Scientist: How does a small helical binder grip a site made largely of strands, where oily side chains lie between loops bearing charges? The target is sporulation protein SsgA, with this sequence: MHALTTPITMRLITGERHTRDLDVAWSYRPDDPCVISLDFRGSGSDAVWELSRDLLAAGVRTPAGEGDVHVSPFDGTRTLIALGGVEGVALLAVRTEELDRFLAATDELVPAGSEHSRIDWDHDLARLLAG

The starting minibinder is: MRIYKKFGILSSKELLKSIKDLFEESADDMPKETFISVPQFLANLLGVDVSDVEFDDKDDVLEFFEKLLEKAQ

Predicted complex (target, then binder):
């Protein structure tokens, strides 16, 4: 199974009427099938975020949140993703069409509901990369 | 968490203003299912209880933003 990686432009909201477009590498690996990685390192940050695929899929349709990640539809064309916690939030917008296209590509690799056949519980590094 | 240290993080007031500006920019084109999601998104982010508030149109959502901004002042 090959990893899926694609660049998606996300819009970081940096204040009132101020935004910055970021080129973010979205990645999915079939051997870690519940997780989607957002790699911001190409945009001048050394941050990589691992998000639940199920959270993203739910958040495209209705507001959903887990821990420091919140996802919500916004206006039919954009989806909002908030990353962060008590010290403040990085607020990003992404085109819903691009997010849907990426999620559909991950579903072709590992259909939703079949993830358990691919998970190696001893392989999981989630506790090391939680932030 | 390192991304927001480099690009700035939004305080609660800045977050409210930014989402309000986005909402106003898009309000004419928002379907009903979508614009009622915005207050719920804020509720999840800020710990604000919206269970007693009904949002029938876009002006109700804008009024909600204005009330939250007044309290954040």
């Amino acid at each position: 199974m090959h990893a899926l990686t694609t660049p998606i432009t996300m819009r970081l909201i940096t204040g009132e009427r101020h935004t910055r477009d970021l080129d973010v590498a979205w990645s999915y690996r079939p051997d870690d099938p519940c997780v989607i990685s957002l790699d911001f390192r190409g945009s001048g940050s050394d941050a990589v975020w691992e998000l639940s695929r199920d959270l993203l899929a739910a958040g495209v349709r209705t507001p959903a949140g887990e821990g420091d990640v919140h996802v919500s539809p916004f206006d039919g064309t954009r989806t909002l993703i908030a990353l962060g916690g008590v010290e403040g939030v990085a607020l990003l917008a992404v085109r819903t069409e691009e997010l849907d296209r990426f999620l559909a590509a991950t579903d072709e690799l590992v259909p939703a509901g079949s993830e358990h056949s691919r998970i190696d519980w001893d392989h999981d590094l989630a506790r090391l990369l939680a932030g | 968490m390192r991304i927001y240290k480099k690009f700035g993080i939004l305080s609660s007031k800045e977050l409210l203003k930014s989402i309000k500006d986005l909402f106003e920019e898009s309000a004419d084109d928002m379907p009903k299912e979508t614009f009622i999601s915005v207050p719920q998104f804020l509720a999840n982010l800020l710990g604000v209880d919206v269970s007693d508030v009904e949002f029938d149109d876009k002006d109700d959502v804008l009024e909600f933003f204005e009330k939250l901004l007044e309290k954040a002042q």

Colleague: It begins with its N-terminal loop and two helices against the site, which offers greasy residues such as F74, L80 and L91 alongside E16, R17 and D75. All the structures and binding outcomes here come from a model, with nothing measured. Each mutant is compared with the incumbent, the best binder so far.

Scientist: What do D29P and F41A do to the binder?

Colleague: They are predicted to be severely damaging, and no reliable complex emerges. F41, on helix 2, normally lies against target H70, V71, S72, L80, A82 and L91, a surface alanine cannot cover. D29 has no lasting target contact, but proline could distort helix 1, so either change may contribute.

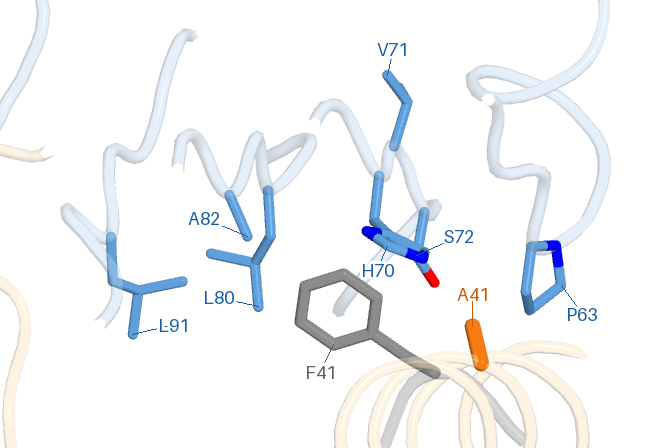
Binder F41A laid onto the earlier pose near target H70, L80 and L91, with the old side chain gray, the new one orange and target residues blue. Dashes in these pictures mark polar contacts in a single prediction; the description keeps to bonds found in a majority of the models.

Scientist: And I19F with D29K?

Colleague: Predicted affinity falls, and the binder's placement becomes uncertain. I19, on helix 1, rests against target L91, where a rigid ring may fit poorly. The charge reversal at binder position 29 could matter too.

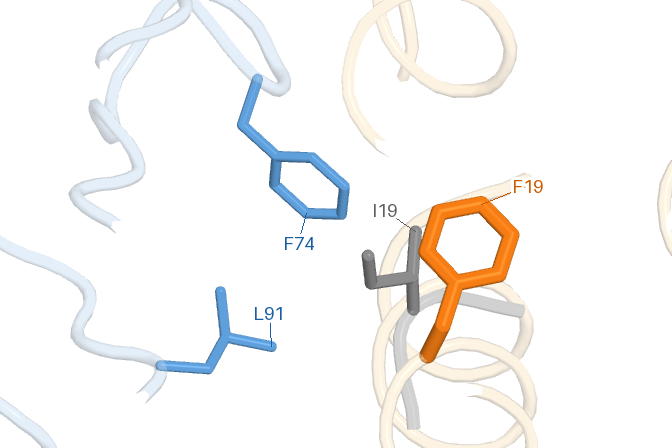
Binder I19F with target F74 and L91.

Scientist: What about I9V and L15M?

Colleague: The pair is predicted to be tolerated, with no clear gain, so the incumbent stays. In the binder's loop, V9 meets target G88 and V89, where isoleucine meets E87 and G88. On helix 1, M15 only grazes target V89 and L91, whereas leucine sits against L91. Binder T34 also loses target F74. Both changes stay hydrophobic, which may explain the even result.

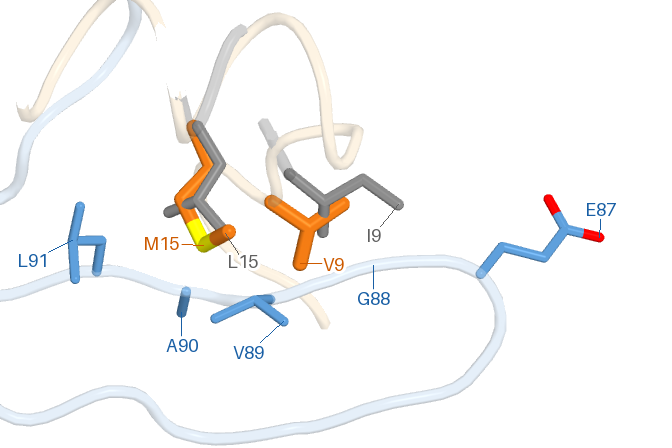
Binder I9V and L15M with target E87, G88, V89 and L91.

Scientist: How do S26A, T34I and L45A fare?

Colleague: This mutant is far less likely to bind, by the model, which cannot place it with confidence. Alanine cannot make the hydrogen bond from binder S26 to target R78. On helix 2, T34 loses its hydroxyl beside target F74 and D75, and L45 loses most of the side chain that meets target H70 and A82. The blame cannot be divided.

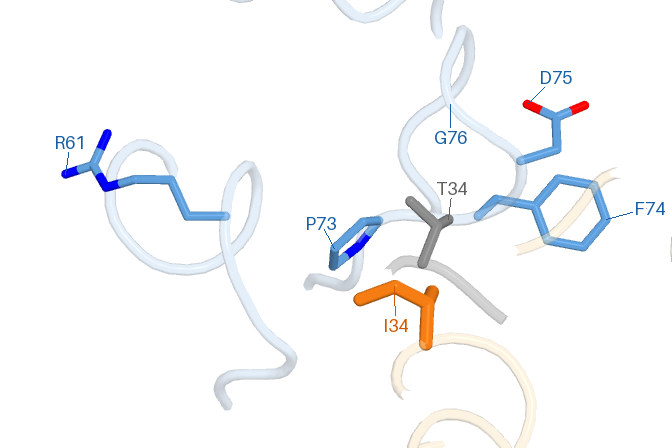
Binder T34I with target P73, F74 and D75.

Scientist: Suppose the binder takes F7R, I9V and I19N.

Colleague: The modelled interaction gets much weaker, with no dependable arrangement. Loop residue F7 normally touches target L22 and S45, while I19 touches target L91. Putting charged or polar groups against those leucines is the likelier problem, since I9V appears in a tolerated pair.

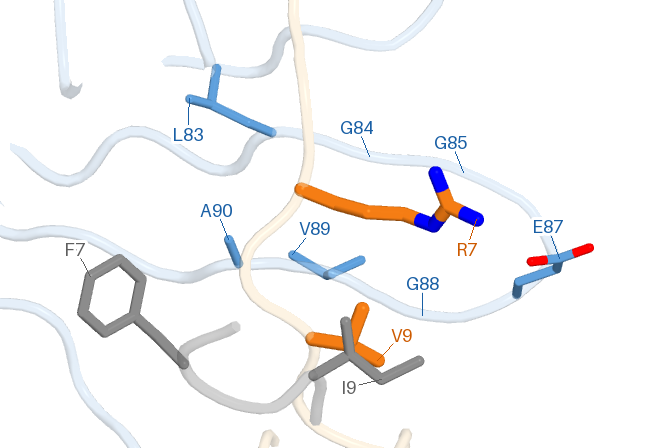
Binder F7R and I9V laid onto the earlier pose near target E87, G88 and V89.

Scientist: What happens with M1F and F41N?

Colleague: Predicted affinity drops sharply, and the binding geometry is unresolved. Binder M1 only brushes target W49, so suspicion falls on losing the F41 ring. A small polar amide is a poor substitute against target L80, A82 and L91, although this pair does not isolate it.

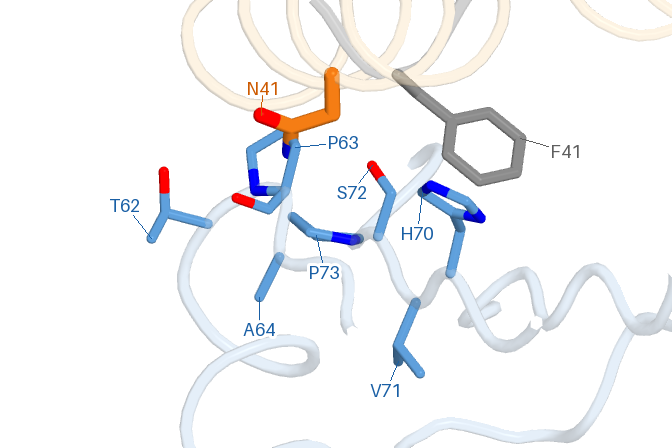
Binder F41N laid onto the earlier pose near target H70, V71 and S72.

Scientist: And F7W with L45T?

Colleague: These are predicted to be advantageous, and both carry into a new incumbent. W7 keeps the contacts with target L22 and S45, using a broader ring. The smaller T45 meets target V89 in place of H70 and A82. Elsewhere, binder S26 gains target F74 while binder I19 loses target L91. Extra aromatic surface or a reseated helix 2 could be responsible.

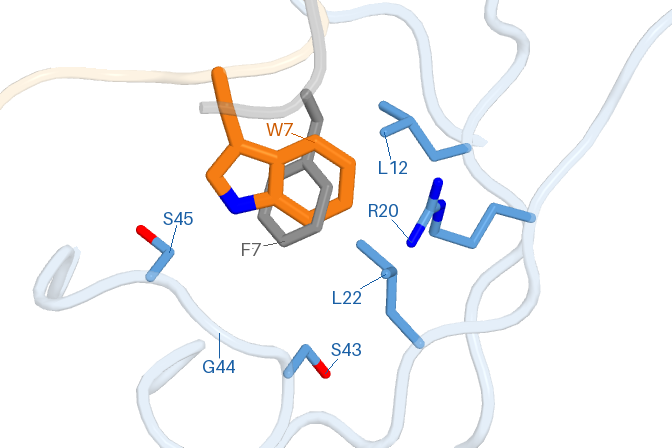
Binder F7W with target R20, L22 and S45.

Scientist: On that background, what do E24L and N44Q give?

Colleague: A mutant inferior by the score. E24, on helix 1, skims target R17, and N44, on helix 2, hydrogen-bonds to target H70 through a backbone group. Neither replacement holds a contact, and the binder shifts. Its S18 gains bonds to the backbone of target T14 and E16, and its I19 regains target L91. But binder L10 loses its backbone pairing with target V89, L15 leaves target L91, and S26 releases target R78. Those losses apparently outweigh the gains.

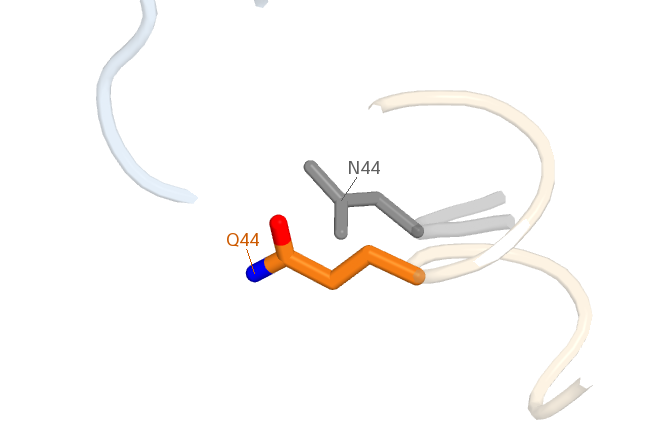
Binder N44Q, with the old binder laid onto the new pose and no target residue near enough to draw.

Scientist: How about E24R and T34I?

Colleague: The modelled interaction gets weaker. R24 finds no stable partner, while I34 touches target P73 and F74 in place of F74 and D75. Both replacements of binder E24 remove an acid near target R17, which may cost some attraction, but neither comes alone.

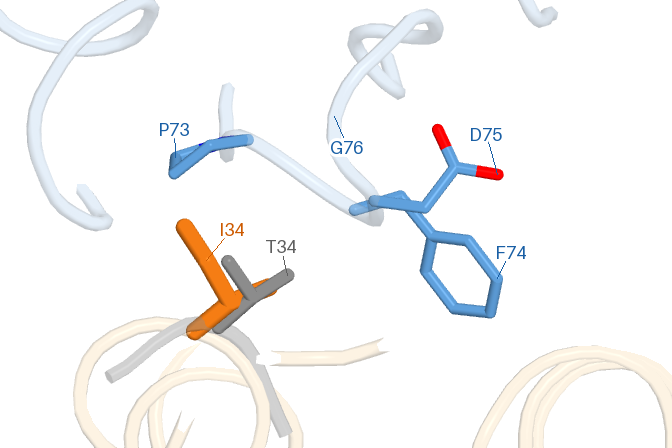
Binder T34I with target P73, F74 and D75.

Scientist: What is the result of Y4I, L22Q and S26D?

Colleague: They are predicted to be very damaging, leaving no trustworthy complex. Binder Y4 has no persistent contact here, but L22, on helix 1, lies against target I13 and F74, where glutamine would probably bury a polar group. Aspartate at binder position 26 might pair with target R78, yet it also brings charge beside target F74 and near D75.

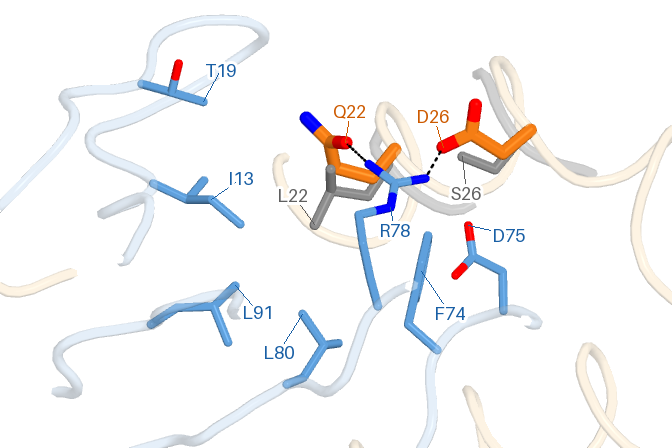
Binder L22Q and S26D with target I13, F74, D75 and R78.

Scientist: And D21A together with T34Q?

Colleague: Predicted affinity rises, and this becomes the incumbent. On helix 1, D21 gives up a salt bridge with target R17, leaving alanine lightly touching target E16. Q34 keeps target D75 but leaves F74. Elsewhere, binder Y4 settles against target W49, K5 forms a salt bridge with target E87, and S18 bonds to the backbone of target E16. Removing an acid near E16 may help, as may placing an amide beside D75.

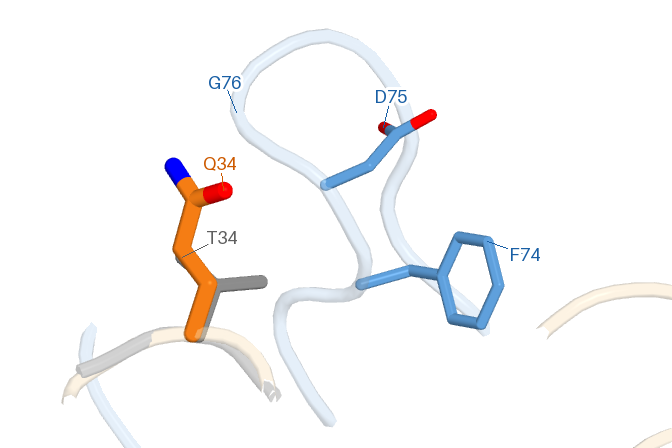
Binder T34Q with target F74, D75 and G76.

Scientist: What about E25R and S26N, both on helix 1?

Colleague: The mutant is more likely to bind, by the model, so both changes stay. R25 trades a salt bridge with target R17 for a hydrogen bond to the backbone of target E16. N26, like serine, touches target F74 and bonds to R78. Meanwhile the binder loses its K5 salt bridge, its S18 bond to target E16 and its W7 contact with target S45, so the contacts do not readily explain the gain.

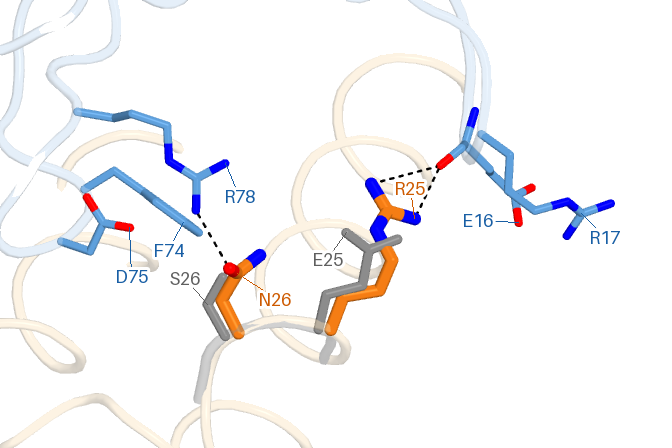
Binder E25R and S26N with target E16, R17, F74 and R78.

Scientist: How do M30L and Q40E compare?

Colleague: They are inferior by the score. In the loop between the helices, M30 touches target F74, but leucine meets target D75 instead, a poorer partner for a hydrocarbon. E40 stays against target P63, adding charge beside a nonpolar ring. Either could hurt, even though binder W7 recovers target S45.

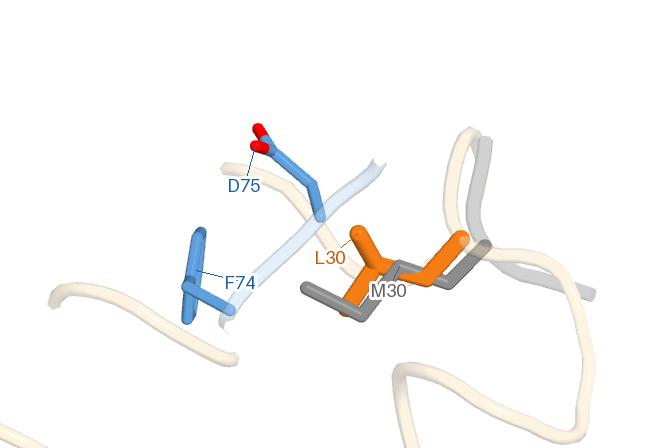
Binder M30L with target F74 and D75.

Scientist: And L10F with F41Y?

Colleague: The modelled interaction weakens drastically, and the binder has no convincing placement. L10 normally fits against target T14 and L91 while pairing its backbone with target V89, and a ring could disturb that fit. Tyrosine adds a hydroxyl that the patch around binder F41 may not accommodate. Neither is tested alone.

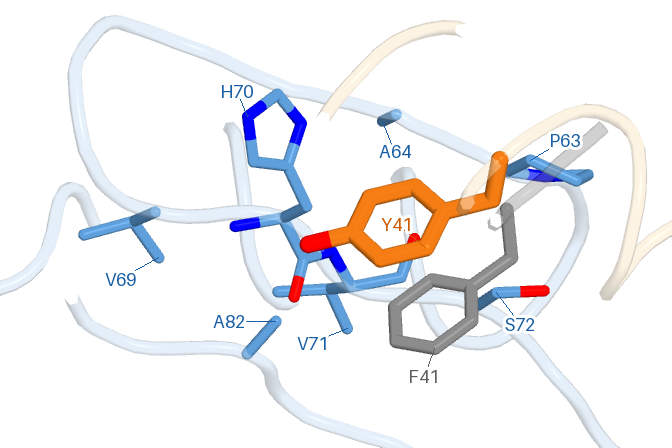
Binder F41Y laid onto the earlier pose near target H70, V71, S72 and A82.

Scientist: What do L15M and L22I do?

Colleague: Predicted affinity falls steeply. M15 keeps target V89 but loses L91, and I22 meets target I13 and F74 in place of F74 and L80. Binder T45 loses target V89, and binder R25 sits near the like charge of target R17. Since L15M is tolerated in an earlier pair, I suspect isoleucine's branching close to the backbone, though the background differs.

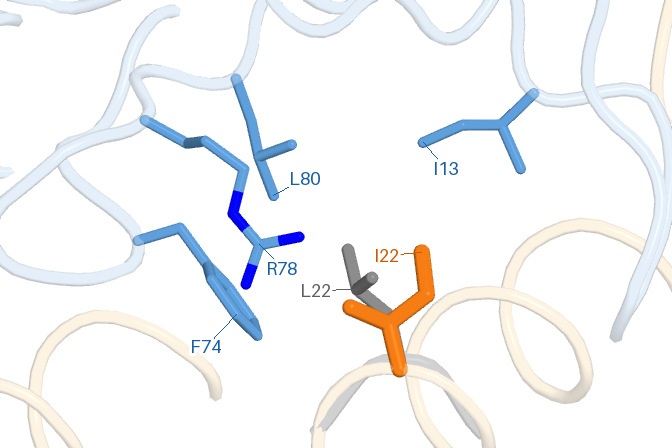
Binder L22I with target I13, F74 and L80.

Scientist: What about I3G, Y4F and S37N?

Colleague: They are predicted to be advantageous and all enter the incumbent. In the binder's loop, I3 only skims target A47 and W49, whereas glycine makes a backbone hydrogen bond with target S45. Y4 lightly touches target W49 and A90, but F4 nestles against F40, W49, L83 and A90. A more flexible loop and a ring without its hydroxyl plausibly allow that fit. On helix 2, N37 keeps serine's contact with target P63. None can be credited alone.

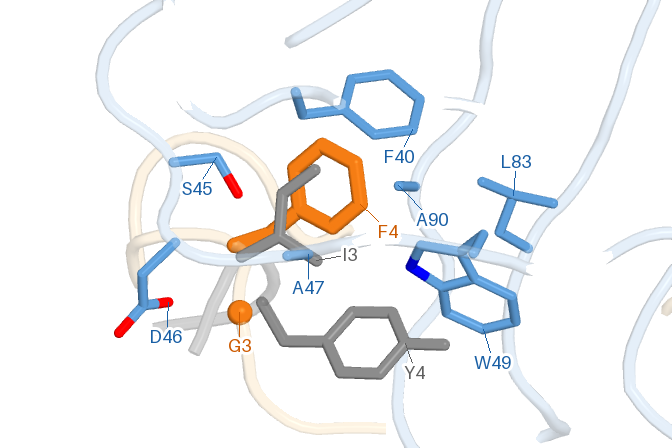
Binder I3G and Y4F with target F40, S45, W49, L83 and A90.

Scientist: Which design is best overall?

Colleague: That last mutant, which carries I3G, Y4F, F7W, D21A, E25R, S26N, T34Q, S37N and L45T. It is far superior to the start by the score, with a confidently modelled interface: MRGFKKWGILSSKELLKSIKALFERNADDMPKEQFINVPQFLANTLGVDVSDVEFDDKDDVLEFFEKLLEKAQ

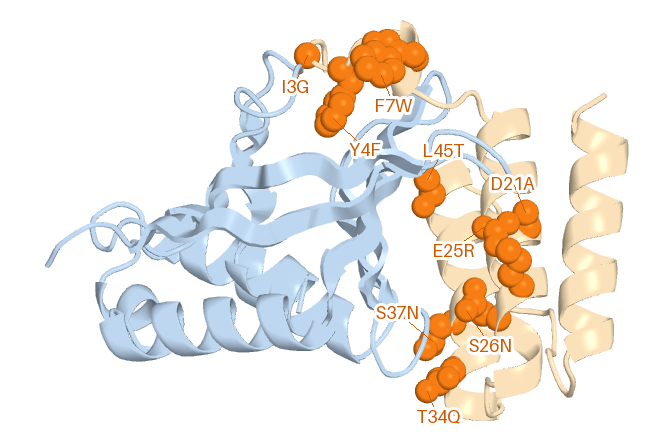
The final complex, with the target pale blue, the binder pale orange and side chains that differ from the start as orange spheres.

Scientist: So what does this target want from a binder?

Colleague: The predictions favor hydrophobic side chains of particular shapes. In the binder, that means F41 against the target strands around H70, L80 and L91, L22 against target F74 and L80, and L10, L15 and I19 around target L91. M30 and V38 also cover target F74. In the binder's N-terminal loop, they favor G3 beside F4, which reaches target F40 and W49, along with W7 and the backbone pairing of L10 with target V89.

At the edges, they favor a small neutral residue at binder position 21, arginine at 25, amides at 26, 34 and 37, and threonine at 45. Because changes come in groups, each preference is an inference. The predictions argue against replacing binder F41, even with tyrosine, against polar groups at 19 or 22, and against assuming that a bulkier or differently branched hydrophobe will fit at 10, 19 or 22.